Target, DUF2188 domain-containing protein (possibly one domain of a longer chain): MADDYWATKHPNGWQVKGAGNERATSVHRTQADAWSEAKSRARASGGEAYLTKENGQIRERNTYGRDPRSTKG
Starting nanobody, the binder: QVQLVESGGGLVRTGGSLRLSCAASGSTLSDYDVKWYRQAPGLQREWIATIDTKGGAYYASSVEGRFTGSRENEETVYLYLNNLEPEDTAVYYCEVFTSGGIVSYWGQGTQVTVSS

Here is the predicted structure of the unmutated complex.
Amino acid sequence: MADDYWATKHPNGWQVKGAGNERATSVHRTQADAWSEAKSRARASGGEAYLTKENGQIRERNTYGRDPRSTKG
Amino acid sequence: QVQLVESGGGLVRTGGSLRLSCAASGSTLSDYDVKWYRQAPGLQREWIATIDTKGGAYYASSVEGRFTGSRENEETVYLYLNNLEPEDTAVYYCEVFTSGGIVSYWGQGTQVTVSS
């Protein structure tokens, strides 16, 4: 089963959160670190990683599971 | 009070290996996610690995395939650093994080230096 992960703004920095989950999986002090962990988790599960701006709009999306596993980025 | 100590750093040549340890004084690590970060001179601290309480491990792309996190007992979490390159030179820190997300603990760091 593929899981999607979101890196979004958090009062204490930036959070990594699985789609549909109420609690953060991880919180980091910087956007770059949250994005890196979100991508690692999405890659492990074959899902998508989403990075948002501070206002909640999507800034970046990486897909790991909808194409053949040899593609990507 | 959780007090963390990182250890295992040192000077190695390119291609070498080290094992870093993260240990808690007066407590176990079985209930904490453990994250590893590093900070090279003049650069921002960067996340490199998370070892969760269920044994899952996640890595930054820069180290995936070369570094391995392991929980071998309840008191210590290890980070195995293999095939080291000069760019891996940094102070390495572990951090524990509770599910509440409000308080985290850091160690003082352990220096890794990779020479050519």

Every structure and every ranking described here is computed: the complexes are predicted and then scored at the binding interface, and nothing has been measured at the bench.

### Mutant 1: p.Tyr58Trp

The reference is the best design so far, which at this point is the starting nanobody. Residues are counted sequentially along each chain, not by an antibody numbering scheme. The swap is at binder position 58, in CDR2, where Tyr58 lies against Ser40, Arg41 and Ala44 on a helix of the target. The mutant ranks better than the reference and replaces it. Trp58 keeps its contact with the target's Ser40 and Arg41 but gives up Ala44. Nearby, the backbone of binder Tyr59 gains a hydrogen bond to the target's Arg43, while binder Lys35 loses one to the target's Ser26. The likely benefit is the larger aromatic surface that tryptophan offers the helix.

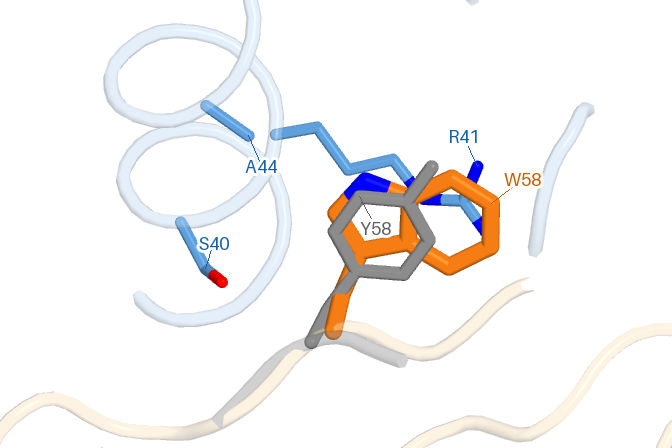
p.Tyr58Trp, with the old binder side chain in gray, the new one in orange and the target's Ser40, Arg41 and Ala44 in blue. Only one of the repeated predictions is pictured each time, with dashes for its possible hydrogen bonds; the text follows the consensus of the predictions, so the two can differ.

### Mutant 2: p.Thr50Ile + p.Tyr59Lys

Both swaps fall in CDR2. In the reference, binder Thr50 hydrogen-bonds to the target's Glu37 and rests against it, and the backbone of binder Tyr59 hydrogen-bonds to the target's Ser40 and Arg43. The mutant ranks far worse, so the reference stands. Ile50 makes only slight contact with the target's Ser26, Glu37 and Arg41, and the backbone of Lys59 holds on to Ser40 but not Arg43. Lysine also brings positive charge towards a helix that already carries Arg41 and Arg43, which may contribute, but the pair leaves the blame undivided.

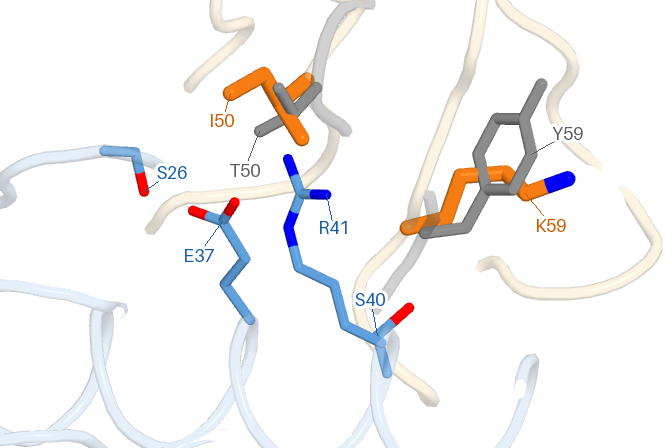
p.Thr50Ile + p.Tyr59Lys, drawn with the target's Ser26, Glu37, Ser40 and Arg41.

### Mutant 3: p.Tyr59Trp + p.Phe97Leu

One swap is in CDR2 and the other in CDR3. The backbone of binder Tyr59 bonds to the target's Ser40 and Arg43, as before, while the ring of binder Phe97 sits against Ser26 on a strand of the target. Against the reference this mutant ranks far worse and is dropped. The prediction settles on no reliable placement for either new side chain, so there are no contacts to interpret. Tryptophan at 59 may simply be too bulky, but the swaps are not separated here.

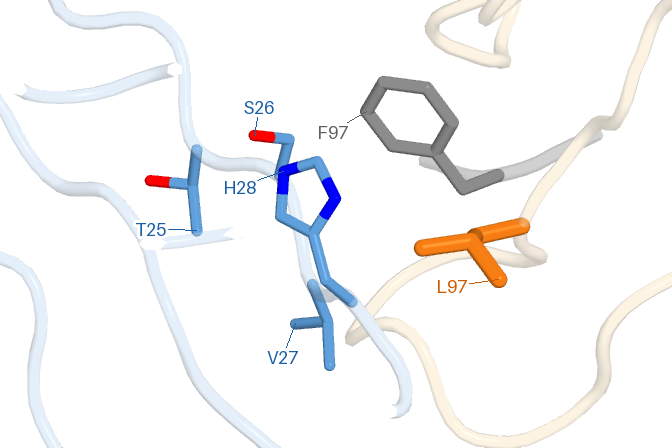
p.Phe97Leu, one of this mutant's two swaps, drawn with the target's Thr25, Ser26, Val27 and His28.

### Mutant 4: p.Glu95Leu

Binder position 95 is in CDR3, where Glu95 forms a salt bridge with Arg29 in a loop of the target. With leucine there, the mutant ranks far worse, and the reference is unchanged. The model no longer places the binder with confidence. A plausible reason is charge: leucine is nonpolar and cannot pair with the target's arginine.

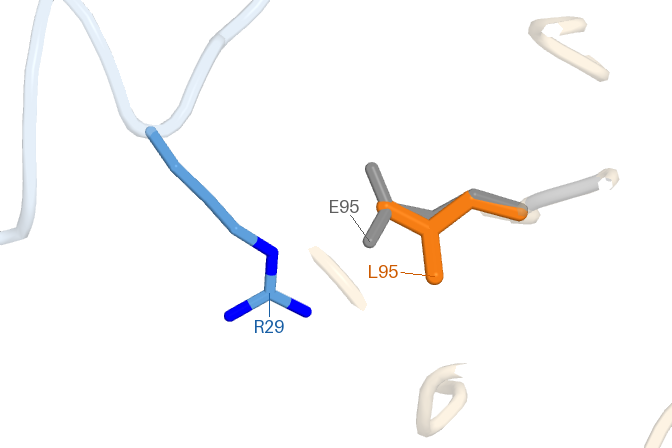
p.Glu95Leu, laid onto the earlier design's pose, with the target's Arg29.

### Mutant 5: p.Phe97Gln

This swap returns to binder position 97 in CDR3, now on its own. Phe97 still sits against the target's Ser26. The mutant ranks better and becomes the new reference. The side chain of Gln97 hydrogen-bonds to the backbone of the target's Val27 and also lies against that residue. Elsewhere, binder Tyr37 gains contact with the target's His28, while binder Thr50 and Ile102 lose packing against the target's Glu37 and Arg29 respectively. The gain probably reflects polarity, since glutamine can hydrogen-bond to an exposed strand backbone and phenylalanine's side chain cannot.

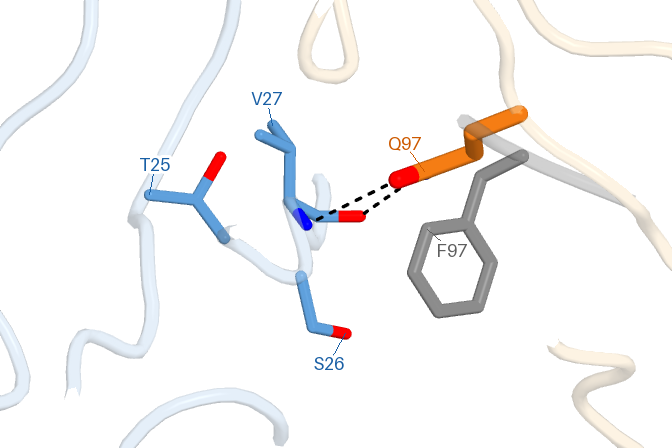
p.Phe97Gln, drawn with the target's Thr25, Ser26 and Val27.

### Mutant 6: p.Trp58Lys

The swap is at binder position 58 in CDR2, where Trp58 now covers the target's Ser40 and Arg41. The mutant ranks far worse than the reference, which is kept. No trustworthy placement emerges for Lys58, so its contacts cannot be described. Lysine lacks an aromatic face and would set a positive charge beside the target's Arg41, both likely handicaps.

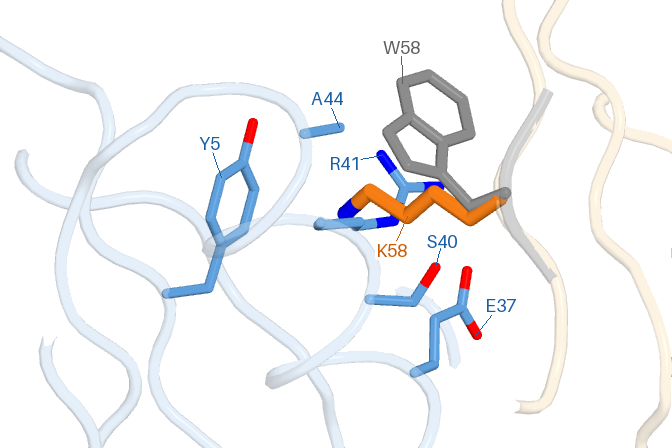
p.Trp58Lys, laid onto the earlier design's pose, with the target's Tyr5, Glu37, Ser40, Arg41 and Ala44.

### Mutant 7: p.Thr50Arg + p.Tyr59His

Two CDR2 positions change together again. In the reference, binder Thr50 hydrogen-bonds to the target's Glu37, and the backbone of binder Tyr59 hydrogen-bonds to the target's Ser40. This mutant, too, ranks far worse, and the reference stays. Neither new residue is placed with any confidence. Arg50 could in principle pair with the target's Glu37, yet it would also come near the target's Arg41, so charge alone gives no clear account. Nor can the two swaps be told apart.

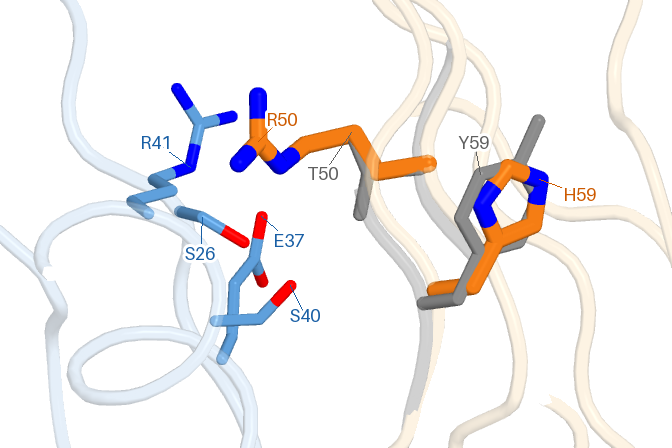
p.Thr50Arg + p.Tyr59His, laid onto the earlier design's pose, with the target's Ser26, Glu37, Ser40 and Arg41.

### Mutant 8: p.Ile102Lys

Binder Ile102 is in CDR3, and its backbone hydrogen-bonds to the target's Asn12. Replacing it with lysine gives a mutant that ranks far worse, so nothing is carried forward. The predicted complex loses its definition, and no contact of Lys102 can be relied on. The backbone bond does not depend directly on the side chain, so the more likely problem is a charged group where a nonpolar one had been.

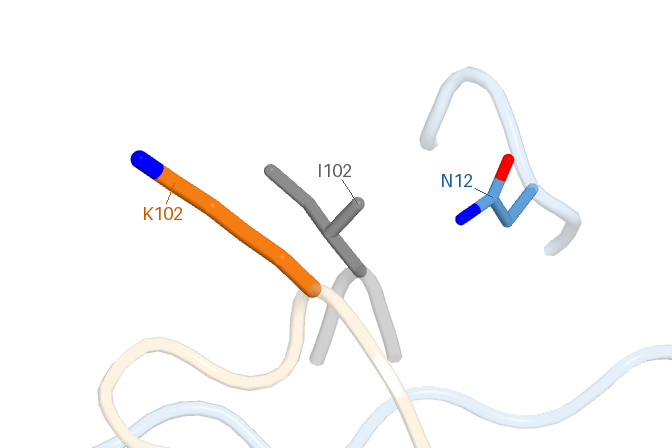
p.Ile102Lys, laid onto the earlier design's pose, with the target's Asn12.

### Mutant 9: p.Tyr59Phe + p.Gly101Glu

The first swap is in CDR2, where the backbone of binder Tyr59 hydrogen-bonds to the target's Ser40. The second is in CDR3, where binder Gly101 only grazes the target's His10, Asn12 and Val27. The mutant ranks better and takes over as the reference. The backbone of Phe59 bonds to both Ser40 and Arg43 of the target, whereas Glu101 has no lasting contact with it. Binder Lys35 gains a hydrogen bond to the target's His28 and a salt bridge with its Glu37. Phenylalanine differs from tyrosine only by the lost hydroxyl, so that group seems unnecessary at 59, but how much each swap contributes is unknown.

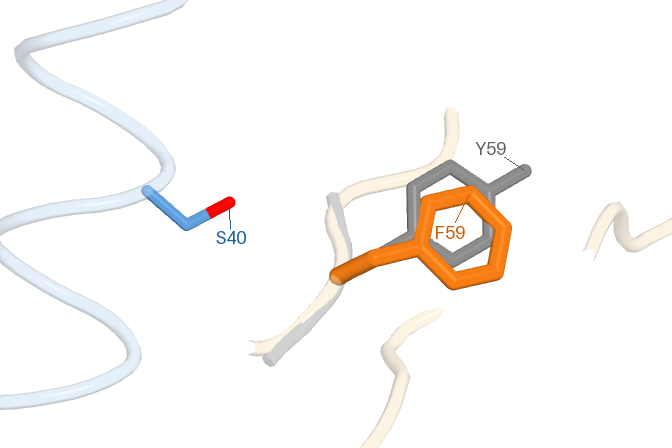
p.Tyr59Phe, one of this mutant's two swaps, drawn with the target's Ser40.

### Mutant 10: p.Trp58Leu

Binder position 58 in CDR2 changes once more, with Trp58 lying over the target's Ser40 and Arg41. The mutant ranks far worse than the reference and is set aside. The binder's predicted pose shifts, and Leu58 ends up without a stable contact on the target. Leucine is nonpolar but smaller than tryptophan and not aromatic, which suggests that greasiness alone does not meet the need here.

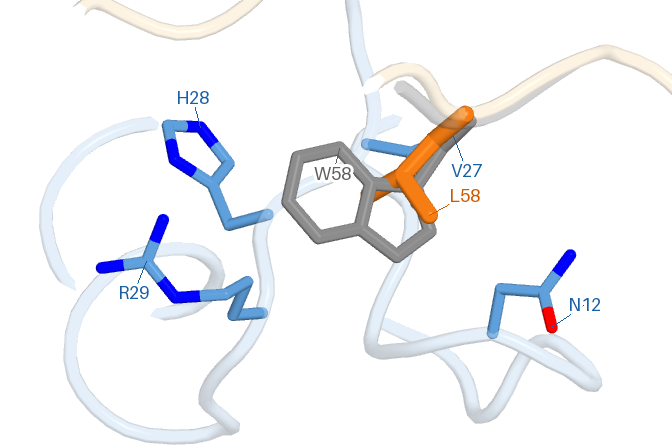
p.Trp58Leu, with the old binder laid onto the new pose and the target's Asn12, Val27, His28 and Arg29 drawn.

### Mutant 11: p.Phe59Ile + p.Ile102Val

Here a CDR2 swap is paired with one in CDR3. The backbone of binder Phe59 hydrogen-bonds to the target's Ser40 and Arg43, and binder Ile102 lightly touches the target's Val27 and Arg29. The result ranks far worse, leaving the reference in place. The backbone of Ile59 keeps only the bond to Ser40. Val102 packs more firmly on Val27, and binder Trp58 trades its contact with the target's Ser40 for one with Ala44. The lost bond to Arg43 and the displaced tryptophan may both matter, but the contacts do not account for so large a drop.

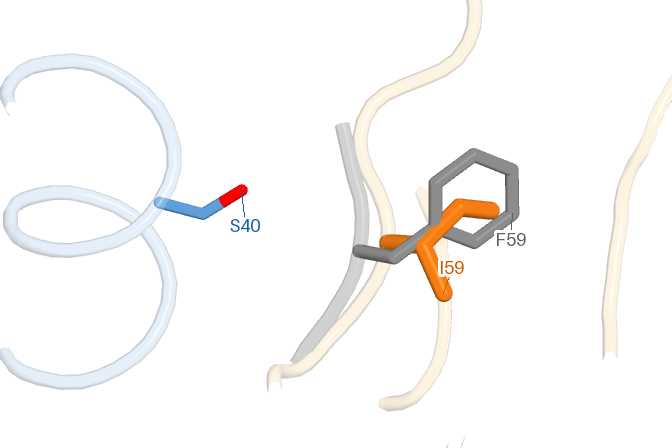
p.Phe59Ile, one of this mutant's two swaps, drawn with the target's Ser40.

### Mutant 12: p.Glu95Ile

The swap is in CDR3, at the binder glutamate that forms a salt bridge with the target's Arg29. The mutant ranks worse, and the reference holds. Ile95 finds no stable partner on the target. Binder Trp106 also loses its packing on Arg29, and binder Lys35 loses both its hydrogen bond to the target's His28 and its salt bridge with Glu37. As with leucine, a nonpolar side chain cannot answer the arginine's charge.

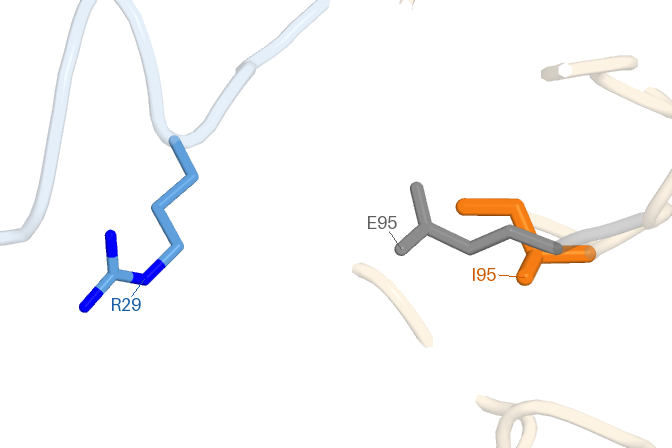
p.Glu95Ile, drawn with the target's Arg29.

### Mutant 13: p.Phe59Ile

This CDR2 swap is now tested alone. Binder Phe59 has its backbone bonded to the target's Ser40 and Arg43. The mutant ranks worse than the reference, though not far worse as it does when p.Ile102Val is added. The backbone of Ile59 again bonds to Ser40 but not to Arg43. Losing the aromatic ring may be what disturbs this stretch of backbone.

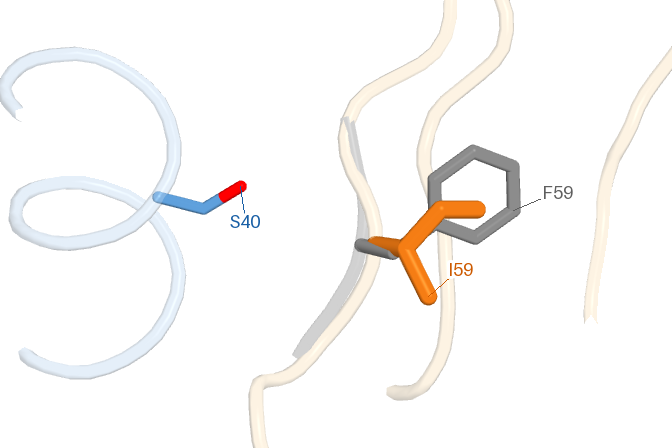
p.Phe59Ile, drawn with the target's Ser40.

### Mutant 14: p.Thr50Leu

Binder Thr50, in CDR2, hydrogen-bonds to the target's Glu37. With leucine in its place the mutant ranks about level with the reference, which is retained. Leu50 only brushes the target's Ser26, Glu37 and Arg41. Binder Lys35 loses its hydrogen bonds to the target's Ser26 and His28 and its salt bridge with Glu37, while binder Gln97 gains a hydrogen bond to the backbone of the target's Thr25 and packing on Ser26. These gains may offset the losses, and the threonine's own hydrogen bond appears dispensable.

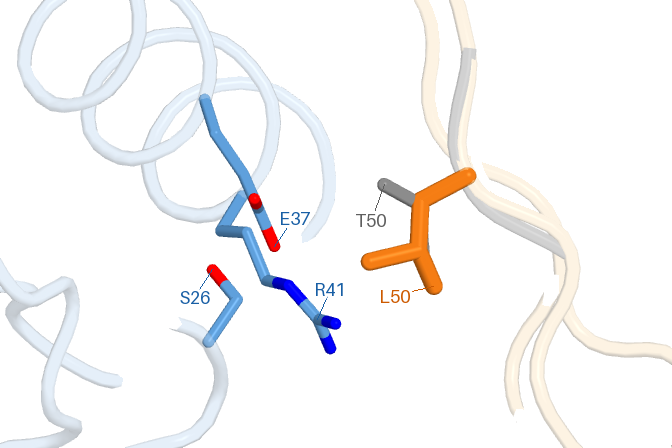
p.Thr50Leu, drawn with the target's Ser26, Glu37 and Arg41.

### Mutant 15: p.Glu95Ser

Again the swap replaces the CDR3 glutamate paired with the target's Arg29. The mutant ranks worse, and the reference remains. Ser95 makes no lasting contact with the target, and binder Trp106 loses its packing on Arg29, although binder Lys35 gains packing on the target's His28. Serine is polar but short and uncharged, so polarity without charge seems insufficient.

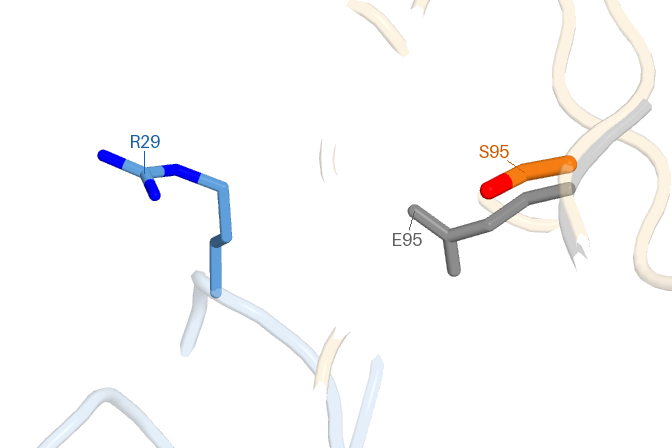
p.Glu95Ser, drawn with the target's Arg29.

### Mutant 16: p.Phe59Leu + p.Ile102Leu

The swaps are in CDR2 and CDR3. The backbone of binder Phe59 bonds to the target's Ser40 and Arg43, and binder Ile102 lies loosely near the target's Val27 and Arg29. This mutant ranks worse and is not carried forward. Leu102 packs properly on both of its neighbors, but the backbone of Leu59 loses Arg43, binder Lys35 loses its salt bridge with the target's Glu37, and binder Tyr37 loses contact with the target's His28. Better packing at 102 evidently does not make up for the rest, with loss of the ring at 59 a possible cause.

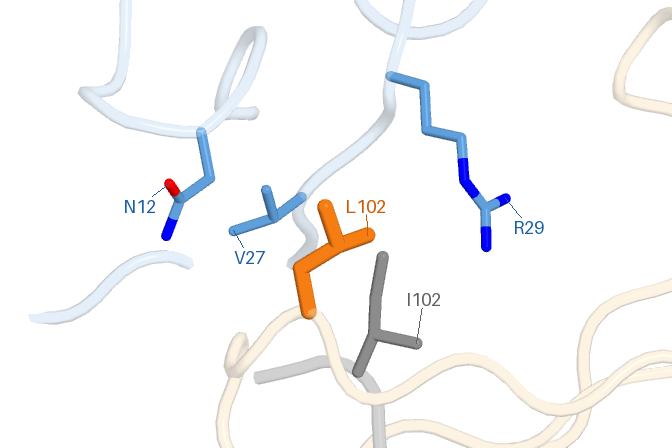
p.Ile102Leu, one of this mutant's two swaps, drawn with the target's Asn12, Val27 and Arg29.

### Mutant 17: p.Ile102Asn

Binder Ile102, in CDR3, has light contact with the target's Val27 and Arg29. Changed to asparagine, the mutant ranks far worse, and the reference is untouched. The model cannot place the new residue dependably. Asparagine is polar but uncharged, so the trouble at 102 seems to extend beyond charge to polarity itself.

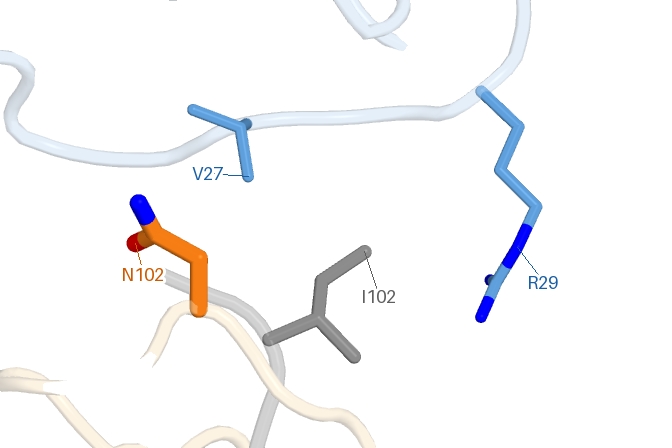
p.Ile102Asn, laid onto the earlier design's pose, with the target's Val27 and Arg29.

### Mutant 18: p.Ser99Ala

Binder Ser99 is in CDR3 and has only marginal contact with the target's Arg23 and Ala24. The mutant is ranked on a par with the reference, which is kept. Ala99 touches the same two residues just as lightly. The serine hydroxyl makes no hydrogen bond to the target here, so little is lost with it.

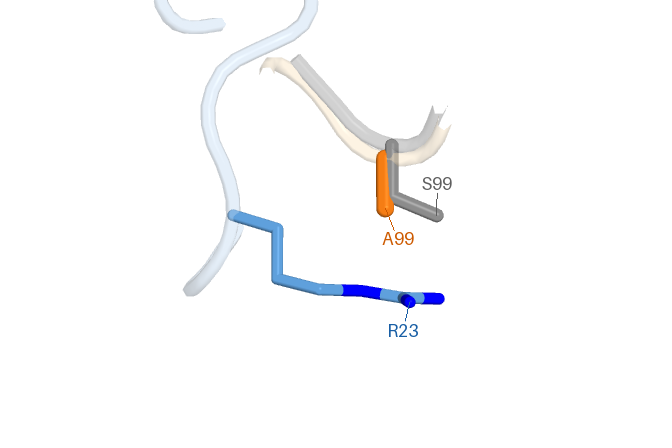
p.Ser99Ala, drawn with the target's Arg23.

### Mutant 19: p.Lys35His

Binder Lys35, in CDR1, hydrogen-bonds to the target's Ser26 and His28 and to the backbone of Val27, and forms a salt bridge with Glu37. The mutant ranks far worse, and the reference stands. No dependable pose is found for His35. Histidine is shorter and often uncharged, so it is poorly suited to replace a lysine with so many polar partners.

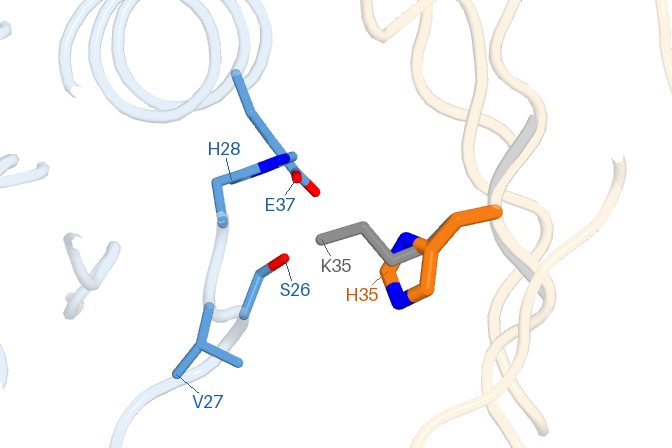
p.Lys35His, laid onto the earlier design's pose, with the target's Ser26, Val27, His28 and Glu37.

### The overall best

The best design is Mutant 9, which carries p.Tyr58Trp, p.Tyr59Phe, p.Phe97Gln and p.Gly101Glu relative to the starting nanobody and ranks far better than it.

Final nanobody: QVQLVESGGGLVRTGGSLRLSCAASGSTLSDYDVKWYRQAPGLQREWIATIDTKGGAWFASSVEGRFTGSRENEETVYLYLNNLEPEDTAVYYCEVQTSGEIVSYWGQGTQVTVSS

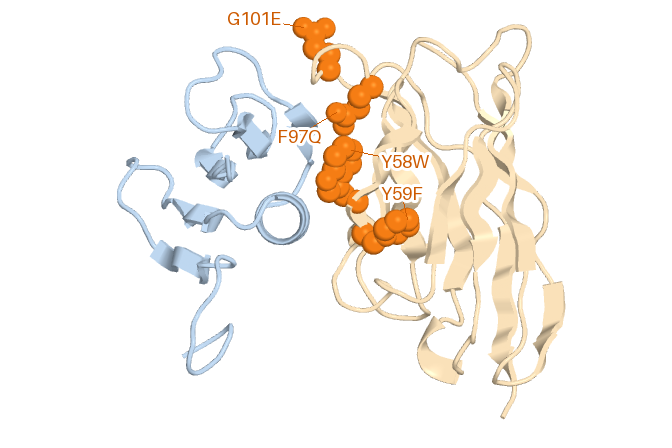
The whole final complex, with the target in pale blue, the binder in pale orange and the side chains that differ from the start as orange spheres.

### What this target wants from a binder

The predictions favor a large aromatic side chain at binder position 58, against the target's Ser40 and Arg41: tryptophan ranks above tyrosine, and both lysine and leucine are far worse. At 95 they favor glutamate, facing the target's Arg29, since leucine, isoleucine and serine all lose ground. Lysine at 35 meets a cluster of polar partners, and histidine does not replace it, although the leucine mutant at 50 shows that some of lysine's contacts can be lost without a lower rank.

At 97, a side chain able to hydrogen-bond to the target's strand backbone is preferred, with glutamine ahead of phenylalanine. Position 59 appears to want phenylalanine. Isoleucine alone is worse there, while the evidence against lysine, tryptophan, histidine and leucine comes only from paired swaps. Position 102 should stay nonpolar, as lysine and asparagine are both far worse; valine and leucine were tried only alongside changes at 59.

Positions 50 and 99 look more forgiving, with leucine and alanine respectively making little difference. The share of Glu101 in the final gain remains open. Binder Tyr37, Trp47, Glu64 and Trp106 also contact the target in the final model, but none was varied, so their importance is untested. Above all, the predictions advise against removing the negative charge that faces Arg29 or the broad aromatic surface that covers Ser40 and Arg41.